# Shaping a minibinder against an archaeal C_GCAxxG_C_C family protein

An arginine stands out on one helix of the target, a C_GCAxxG_C_C family protein from Euryarchaeota. It offers a binder a positive charge, a long aliphatic stem and a backbone available for hydrogen bonding.

Target sequence: MGNRAKEAVSRFMQGYNCAQAVSSVFADDAGVPEEVILRAATGFGGGVGHTGGACGTVSGAVLAIGLLFGSTGPGEKEAKDLTYDLTREFVARFVRKNGTVSCTELLGCDISTGEGLARAREQNLTRTLCPRYVEDAVEILEEVLTSVTSGQSTMR

Starting 94-residue minibinder: SPQARKNKKILEIYGEIAAHLREKYGKESPELVGAMEANLARAAEAKNQKQFKKRYNAFMDAFIEVYLKYYDAIASDPASLAVMVKNFDRLDAQ

Folding the sequences together gives this model.
Amino acid sequence: MGNRAKEAVSRFMQGYNCAQAVSSVFADDAGVPEEVILRAATGFGGGVGHTGGACGTVSGAVLAIGLLFGSTGPGEKEAKDLTYDLTREFVARFVRKNGTVSCTELLGCDISTGEGLARAREQNLTRTLCPRYVEDAVEILEEVLTSVTSGQSTMR
Amino acid sequence: SPQARKNKKILEIYGEIAAHLREKYGKESPELVGAMEANLARAAEAKNQKQFKKRYNAFMDAFIEVYLKYYDAIASDPASLAVMVKNFDRLDAQ
């Protein structure tokens, strides 16, 4: 396990949500104050605020991609296209490894319902399932970023 | 101090987790499990919050190496999973 992935899992196990844990370990690379990233990532935890949507590790990685490469206004087609390409590549690799990006499917229970959330808490799925997804998201994102900096973008 | 009491409780909880992981995996991975236990002990000897934070982070790194190495084995063993869930719930209450 690489140092960045270990740091993200450590932050997650110490109380940051999965979106915060994944996105914040890229703050230095993005040149962005960590506090800004942590605030922006907060609502993506728990599968988008416990709605059962996208896994927070996925949305955290997507946030990091945006901070690194994203556009700041209309007409920045190259930045937008690159950001979409990297997002698609990340999602494709995450799905290949984990089967889905859905928080509900990854956890095996519907946390958008009172019963599903109670079941997730009873089994402490946050600490017994999600650390692996945090590790995977950081490692996959590092692989995607390395292929950009090494000129291997033609693999898409 | 309130922080010192909280630190001691957190380390007590991780002590139970570490003892279980040593019982299950100490023979297979003596260096990883040994590093985990050594860093836990060093965190318990911390004399102030700055030293505690540094040593606790070193413990967390060592714990994560063991926990993720044996992730699938723990998840598929009801007894181990029960130990982890019980103690993770205790951590969440802190």

All structures and binding effects described here come from computation rather than measurement. Each variant is built on the running best and compared with it.

## Helix 4 and the surface around target Arg127

The first replacement is Phe88Leu in binder helix 4, where the ring rests against target Met13, Thr128 and that arginine, Arg127. Predicted binding is greatly reduced. Leucine keeps Arg127 and Thr128 but loses Met13, and contacts shift along binder helix 3, suggesting that the ring helps bridge the target's helices.

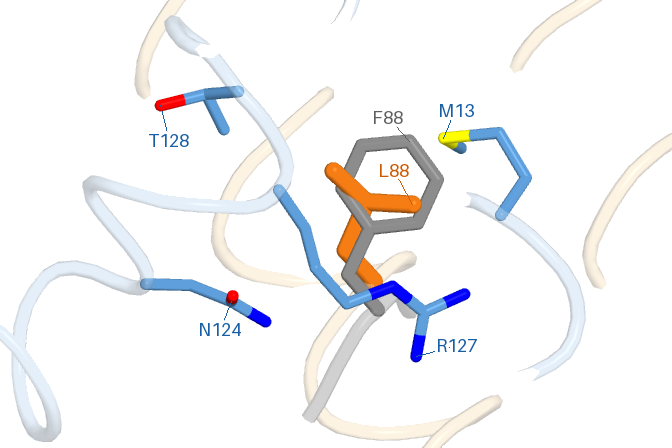
Phe88Leu, with the old side chain in gray, the new one in orange, and target Met13, Asn124, Arg127 and Thr128 in blue. In every panel, a dashed line is a polar contact in that particular model; the text follows the consensus of the predictions, so the two can differ.

One turn along, Asp92Ala replaces a carboxylate that hydrogen-bonds to target Asn124 and forms a salt bridge with Arg127. This variant is predicted to bind much more weakly. Alanine hardly reaches either partner, and losing those polar bonds probably explains the cost.

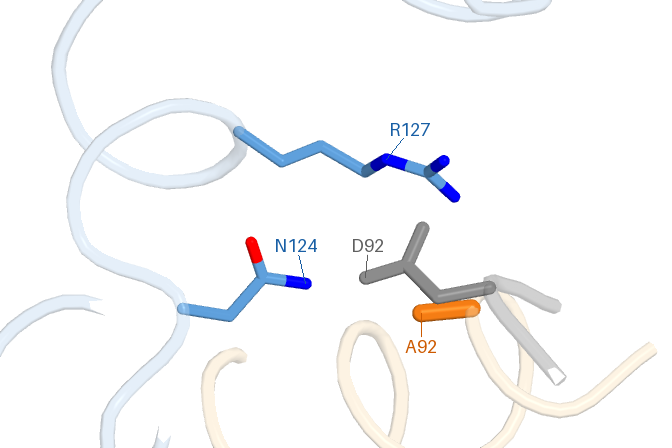
Asp92Ala beside target Asn124 and Arg127.

Asp89Asn removes the charge from another helix 4 residue hydrogen-bonded to target Asn124. Predicted binding is improved, and this becomes the running best. Asparagine keeps that bond and adds one to the backbone of target Glu122, plausibly because its amide can donate a hydrogen bond where aspartate cannot.

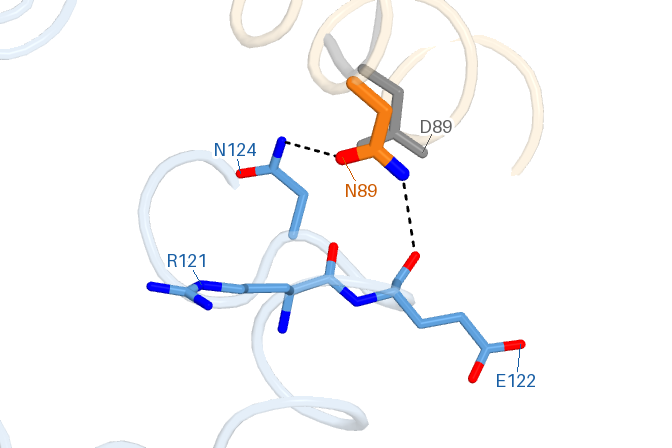
Asp89Asn with target Arg121, Glu122 and Asn124.

## The aromatic contacts of helices 3 and 4

In binder helix 3, Tyr71Ile replaces a residue that lies against target Thr128, Leu129 and Arg132 and hydrogen-bonds to the backbones of Thr128 and Leu129. The change is predicted to be neutral and is not kept. Isoleucine touches only Arg132, so the tyrosine's bonds seem dispensable, although shifts elsewhere may compensate.

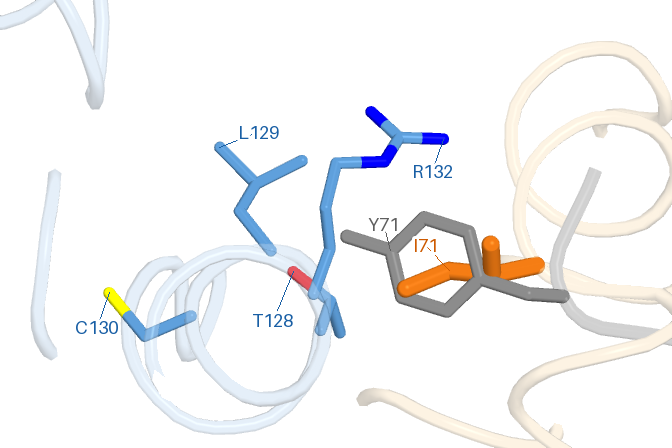
Tyr71Ile with target Thr128, Leu129, Cys130 and Arg132.

Tyr14Arg and Phe88Met come together. Binder Tyr14, in helix 1, grazes target Met13 and Arg127, while Phe88 now sits among Met13, Asn124, Arg127 and Thr128. By the model, the pair is far less likely to bind. No reliable bound arrangement emerges, so contacts cannot explain the loss, and neither replacement can be blamed alone.

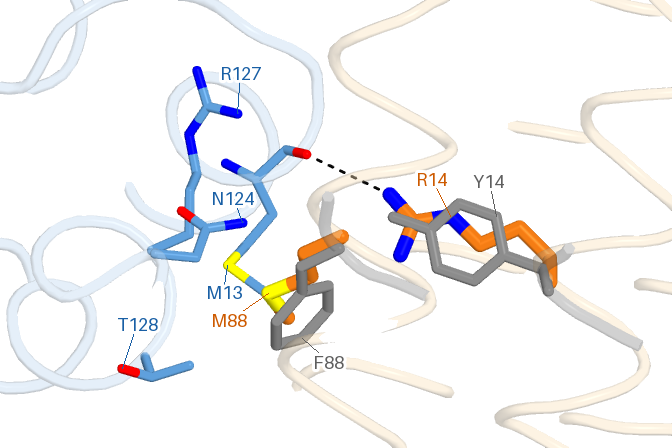
Phe88Met and Tyr14Arg with target Met13, Asn124, Arg127 and Thr128.

Ile64Val and Tyr71Phe both alter helix 3, where Ile64 touches target Val9 and Ser10, and Tyr71 meets Thr128, Leu129 and Arg132. The variant outperforms the running best in silico, and both replacements are carried forward. Valine keeps the same partners, while phenylalanine gives up the backbone hydrogen bonds and extends its packing to target Pro131. Binder Tyr67 also gains contact with target Met13. A closer nonpolar fit may be responsible, but the credit cannot be divided.

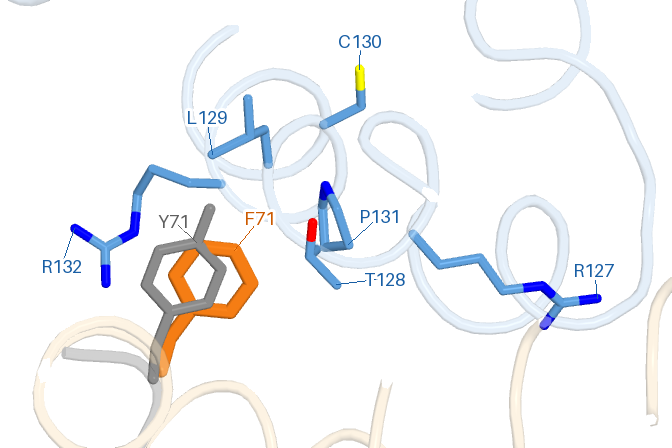
Tyr71Phe with target Thr128, Leu129, Pro131 and Arg132.

Phe88Asp puts a carboxylate where the ring meets target Met13, Asn124, Arg127 and Thr128. It is predicted to be strongly deleterious, and the model cannot place the binder with confidence. Despite the nearby arginine, this spot probably calls for nonpolar surface, since burying a charge means stripping away its water.

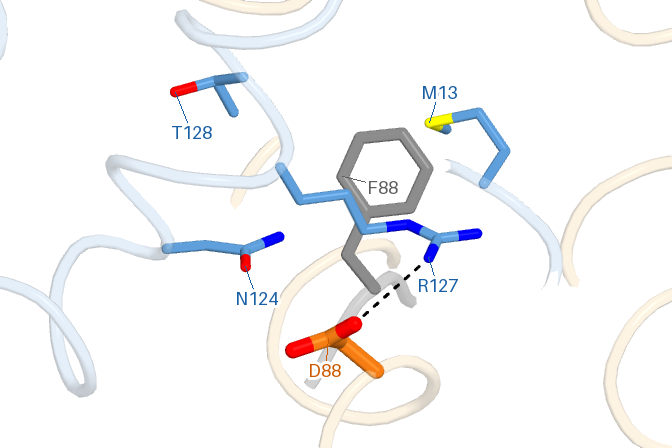
Phe88Asp with target Met13, Asn124, Arg127 and Thr128.

Phe88Trp presents a larger ring system to the same target residues. Predicted binding is essentially unchanged, and phenylalanine stays. Tryptophan loses Asn124 but still spans Met13, Arg127 and Thr128, consistent with either aromatic side chain serving as the bridge.

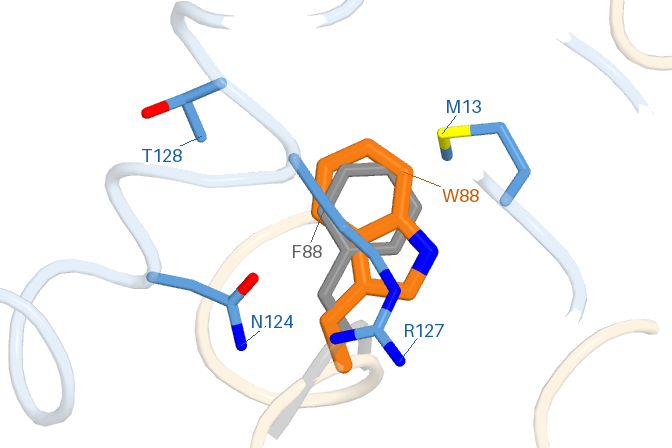
Phe88Trp among target Met13, Asn124, Arg127 and Thr128.

## The target's N-terminal helix and the polar edge

Val64Tyr enlarges the binder side chain that rests on target Val9 and Ser10. The variant is predicted to bind far more weakly. Tyrosine contacts target Lys6 and Val9 and leaves Ser10, which suggests that the ring is too bulky for the space valine occupies.

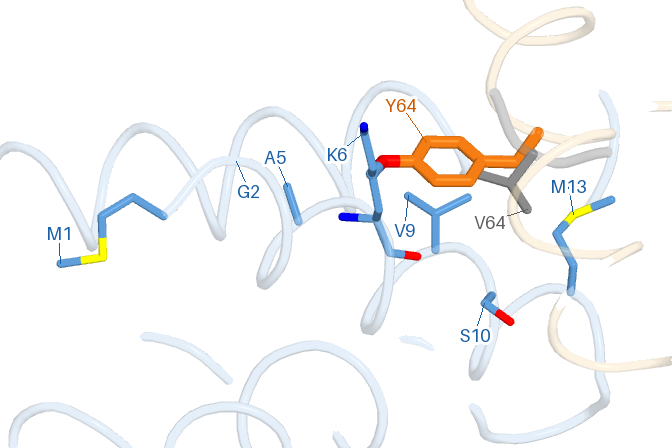
Val64Tyr with target residues including Lys6, Val9, Ser10 and Met13.

Val64Ala trims that same side chain, while Leu91Arg replaces a helix 4 leucine lying against target Arg127. Together they underperform in silico. Alanine still touches target Val9 and Ser10, but Arg91 finds no stable partner, and binder Phe71 loses target Thr128 and Pro131. Looser packing or repulsion between the arginines could each contribute.

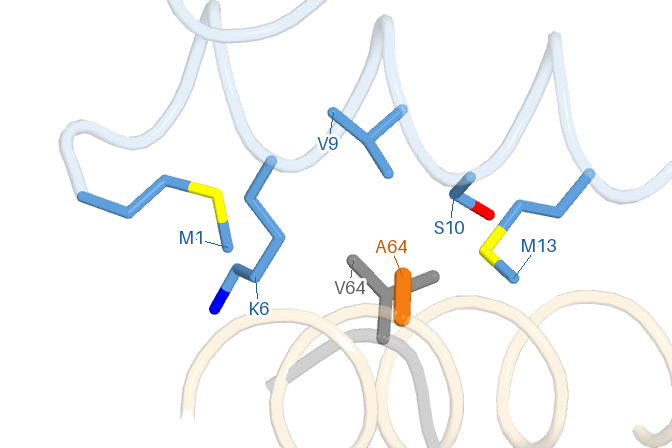
Val64Ala with target Met1, Lys6, Val9, Ser10 and Met13.

Tyr56Ile is paired with Asp92Leu. Binder Tyr56, in helix 3, leans on target Gln14, and Asp92 bonds to Asn124 and Arg127. Predicted binding is sharply reduced. Isoleucine makes no lasting contact, and leucine only brushes the aspartate's partners. Given Asp92Ala, the missing carboxylate may be explanation enough, leaving the role of Tyr56 unresolved.

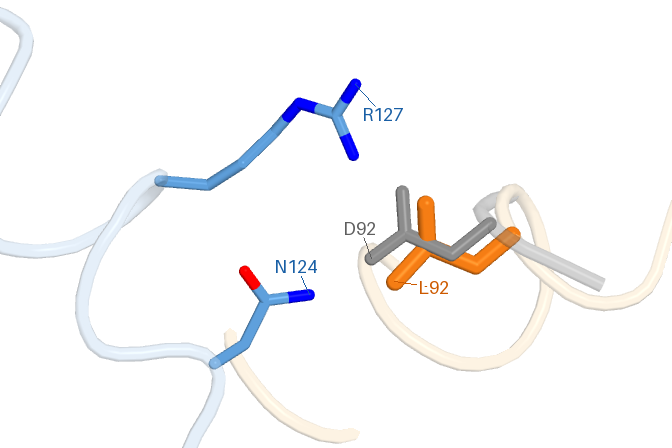
Asp92Leu beside target Asn124 and Arg127.

Val64Met swaps the short, branched side chain on target Val9 and Ser10 for a long, flexible one. The model rates this variant less likely to bind. Methionine keeps Val9 and reaches target Met13 and Pro131, but it leaves Ser10, and binder Tyr67 loses Met13. Its added reach may come at its neighbor's expense.

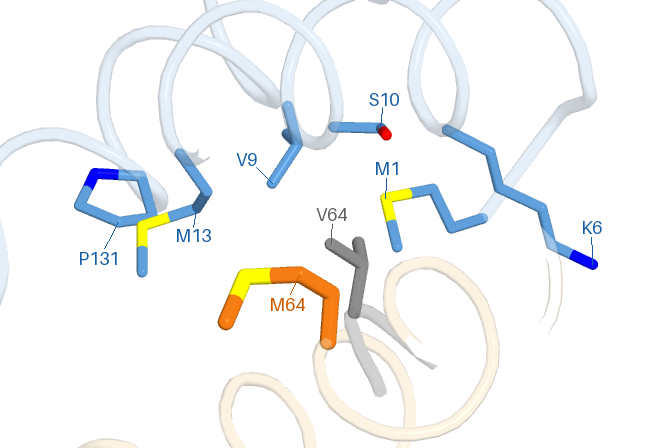
Val64Met with target residues including Val9, Ser10, Met13 and Pro131.

## Between target Met13 and Asn124

Tyr67Gln and Asn89Met alter helices 3 and 4 together. Binder Tyr67 touches target Met13 and hydrogen-bonds to the Arg127 backbone, while Asn89 bonds to Asn124 and the Glu122 backbone. The combination is predicted to be deleterious. Glutamine now lies against target Pro131, and methionine against Arg121 and Asn124. This packing apparently fails to repay the lost interactions, though either position could be responsible.

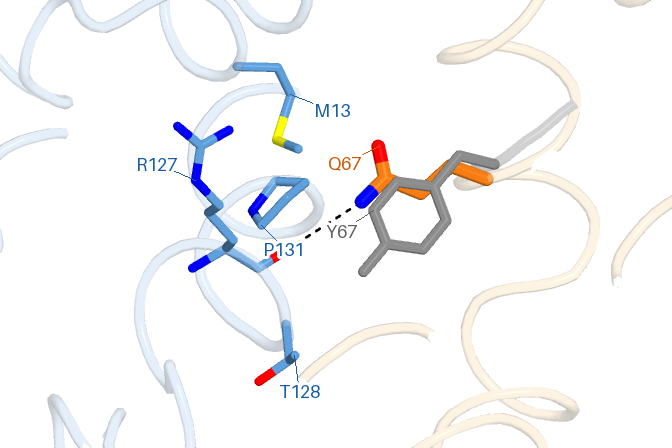
Tyr67Gln with target Met13, Arg127, Thr128 and Pro131.

Phe88Ala leaves a methyl group where the ring contacts target Met13, Asn124, Arg127 and Thr128. Predicted binding is reduced. Alanine loses Met13 and Thr128 but keeps the others, and its backbone hydrogen-bonds to Asn124. That bond may explain why the penalty is milder than with leucine, although the two are made on different running bests.

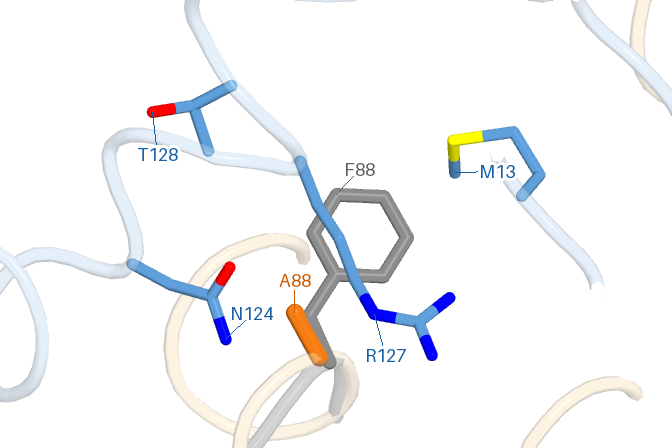
Phe88Ala with target Met13, Asn124, Arg127 and Thr128.

## Helix 1 and the rim near target Thr128

Lys6Arg changes the binder's own Lys6, a helix 1 residue with no persistent target contact. It is predicted to be neutral and is not kept. Arginine also stays clear of the target and preserves the charge, so the interface presumably feels little difference.

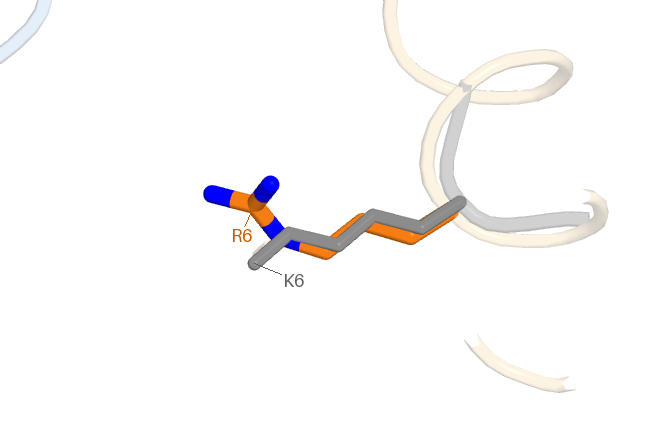
Lys6Arg in the binder, with no target residue near enough to draw.

Tyr14His and Leu81Met replace a helix 1 residue that skims target Met13 and Arg127 and a helix 4 residue resting on Thr128. Predicted binding is about the same, so the running best stands. Histidine has no regular target partner and methionine keeps Thr128, suggesting that the pair preserves the useful packing.

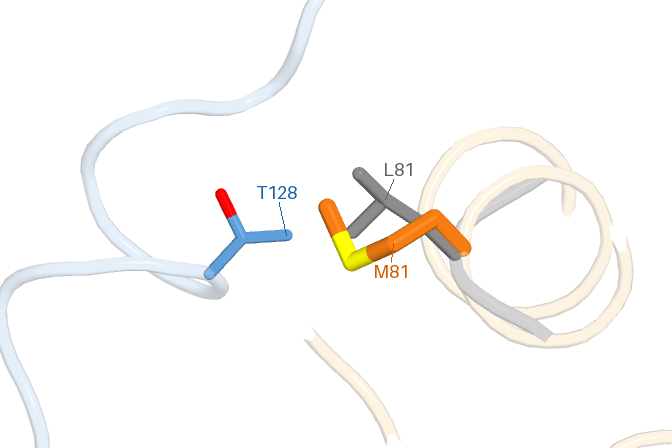
Leu81Met beside target Thr128.

## The interface as a whole

The overall best design carries Ile64Val, Tyr71Phe and Asp89Asn. It is predicted to bind much more tightly than the start, with a confidently modelled interface.

Final sequence: SPQARKNKKILEIYGEIAAHLREKYGKESPELVGAMEANLARAAEAKNQKQFKKRYNAFMDAFVEVYLKYFDAIASDPASLAVMVKNFNRLDAQ

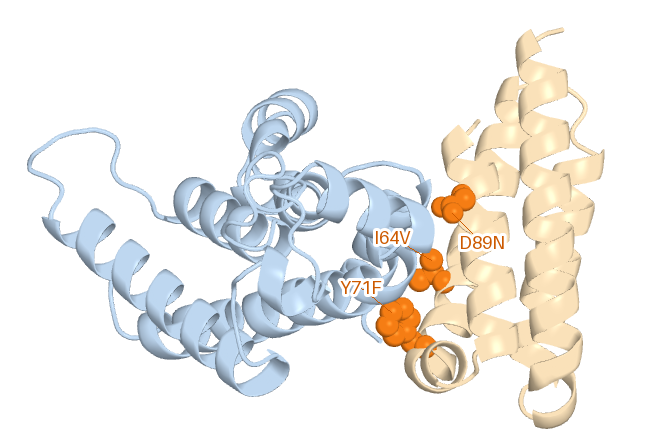
The final complex, with the target in pale blue, the binder in pale orange and side chains that differ from the start as orange spheres.

The predictions favor a binder whose helices 3 and 4 present a nonpolar center with a polar edge. At the center, binder position 88 does best with phenylalanine or tryptophan, linking target Met13 to Arg127 and Thr128. A compact valine at 64 over target Val9 and Ser10 works well together with phenylalanine at 71, where hydrogen bonding appears optional. At the edge, the model favors Asp92 for target Asn124 and Arg127, and Asn89 for Asn124 and the Glu122 backbone. Binder Tyr56, Tyr67 and Leu91 are reasonable to retain, though the evidence comes only from paired replacements.

The predictions argue against leucine, alanine or aspartate at 88, long or bulky side chains at 64, and nonpolar residues at 92.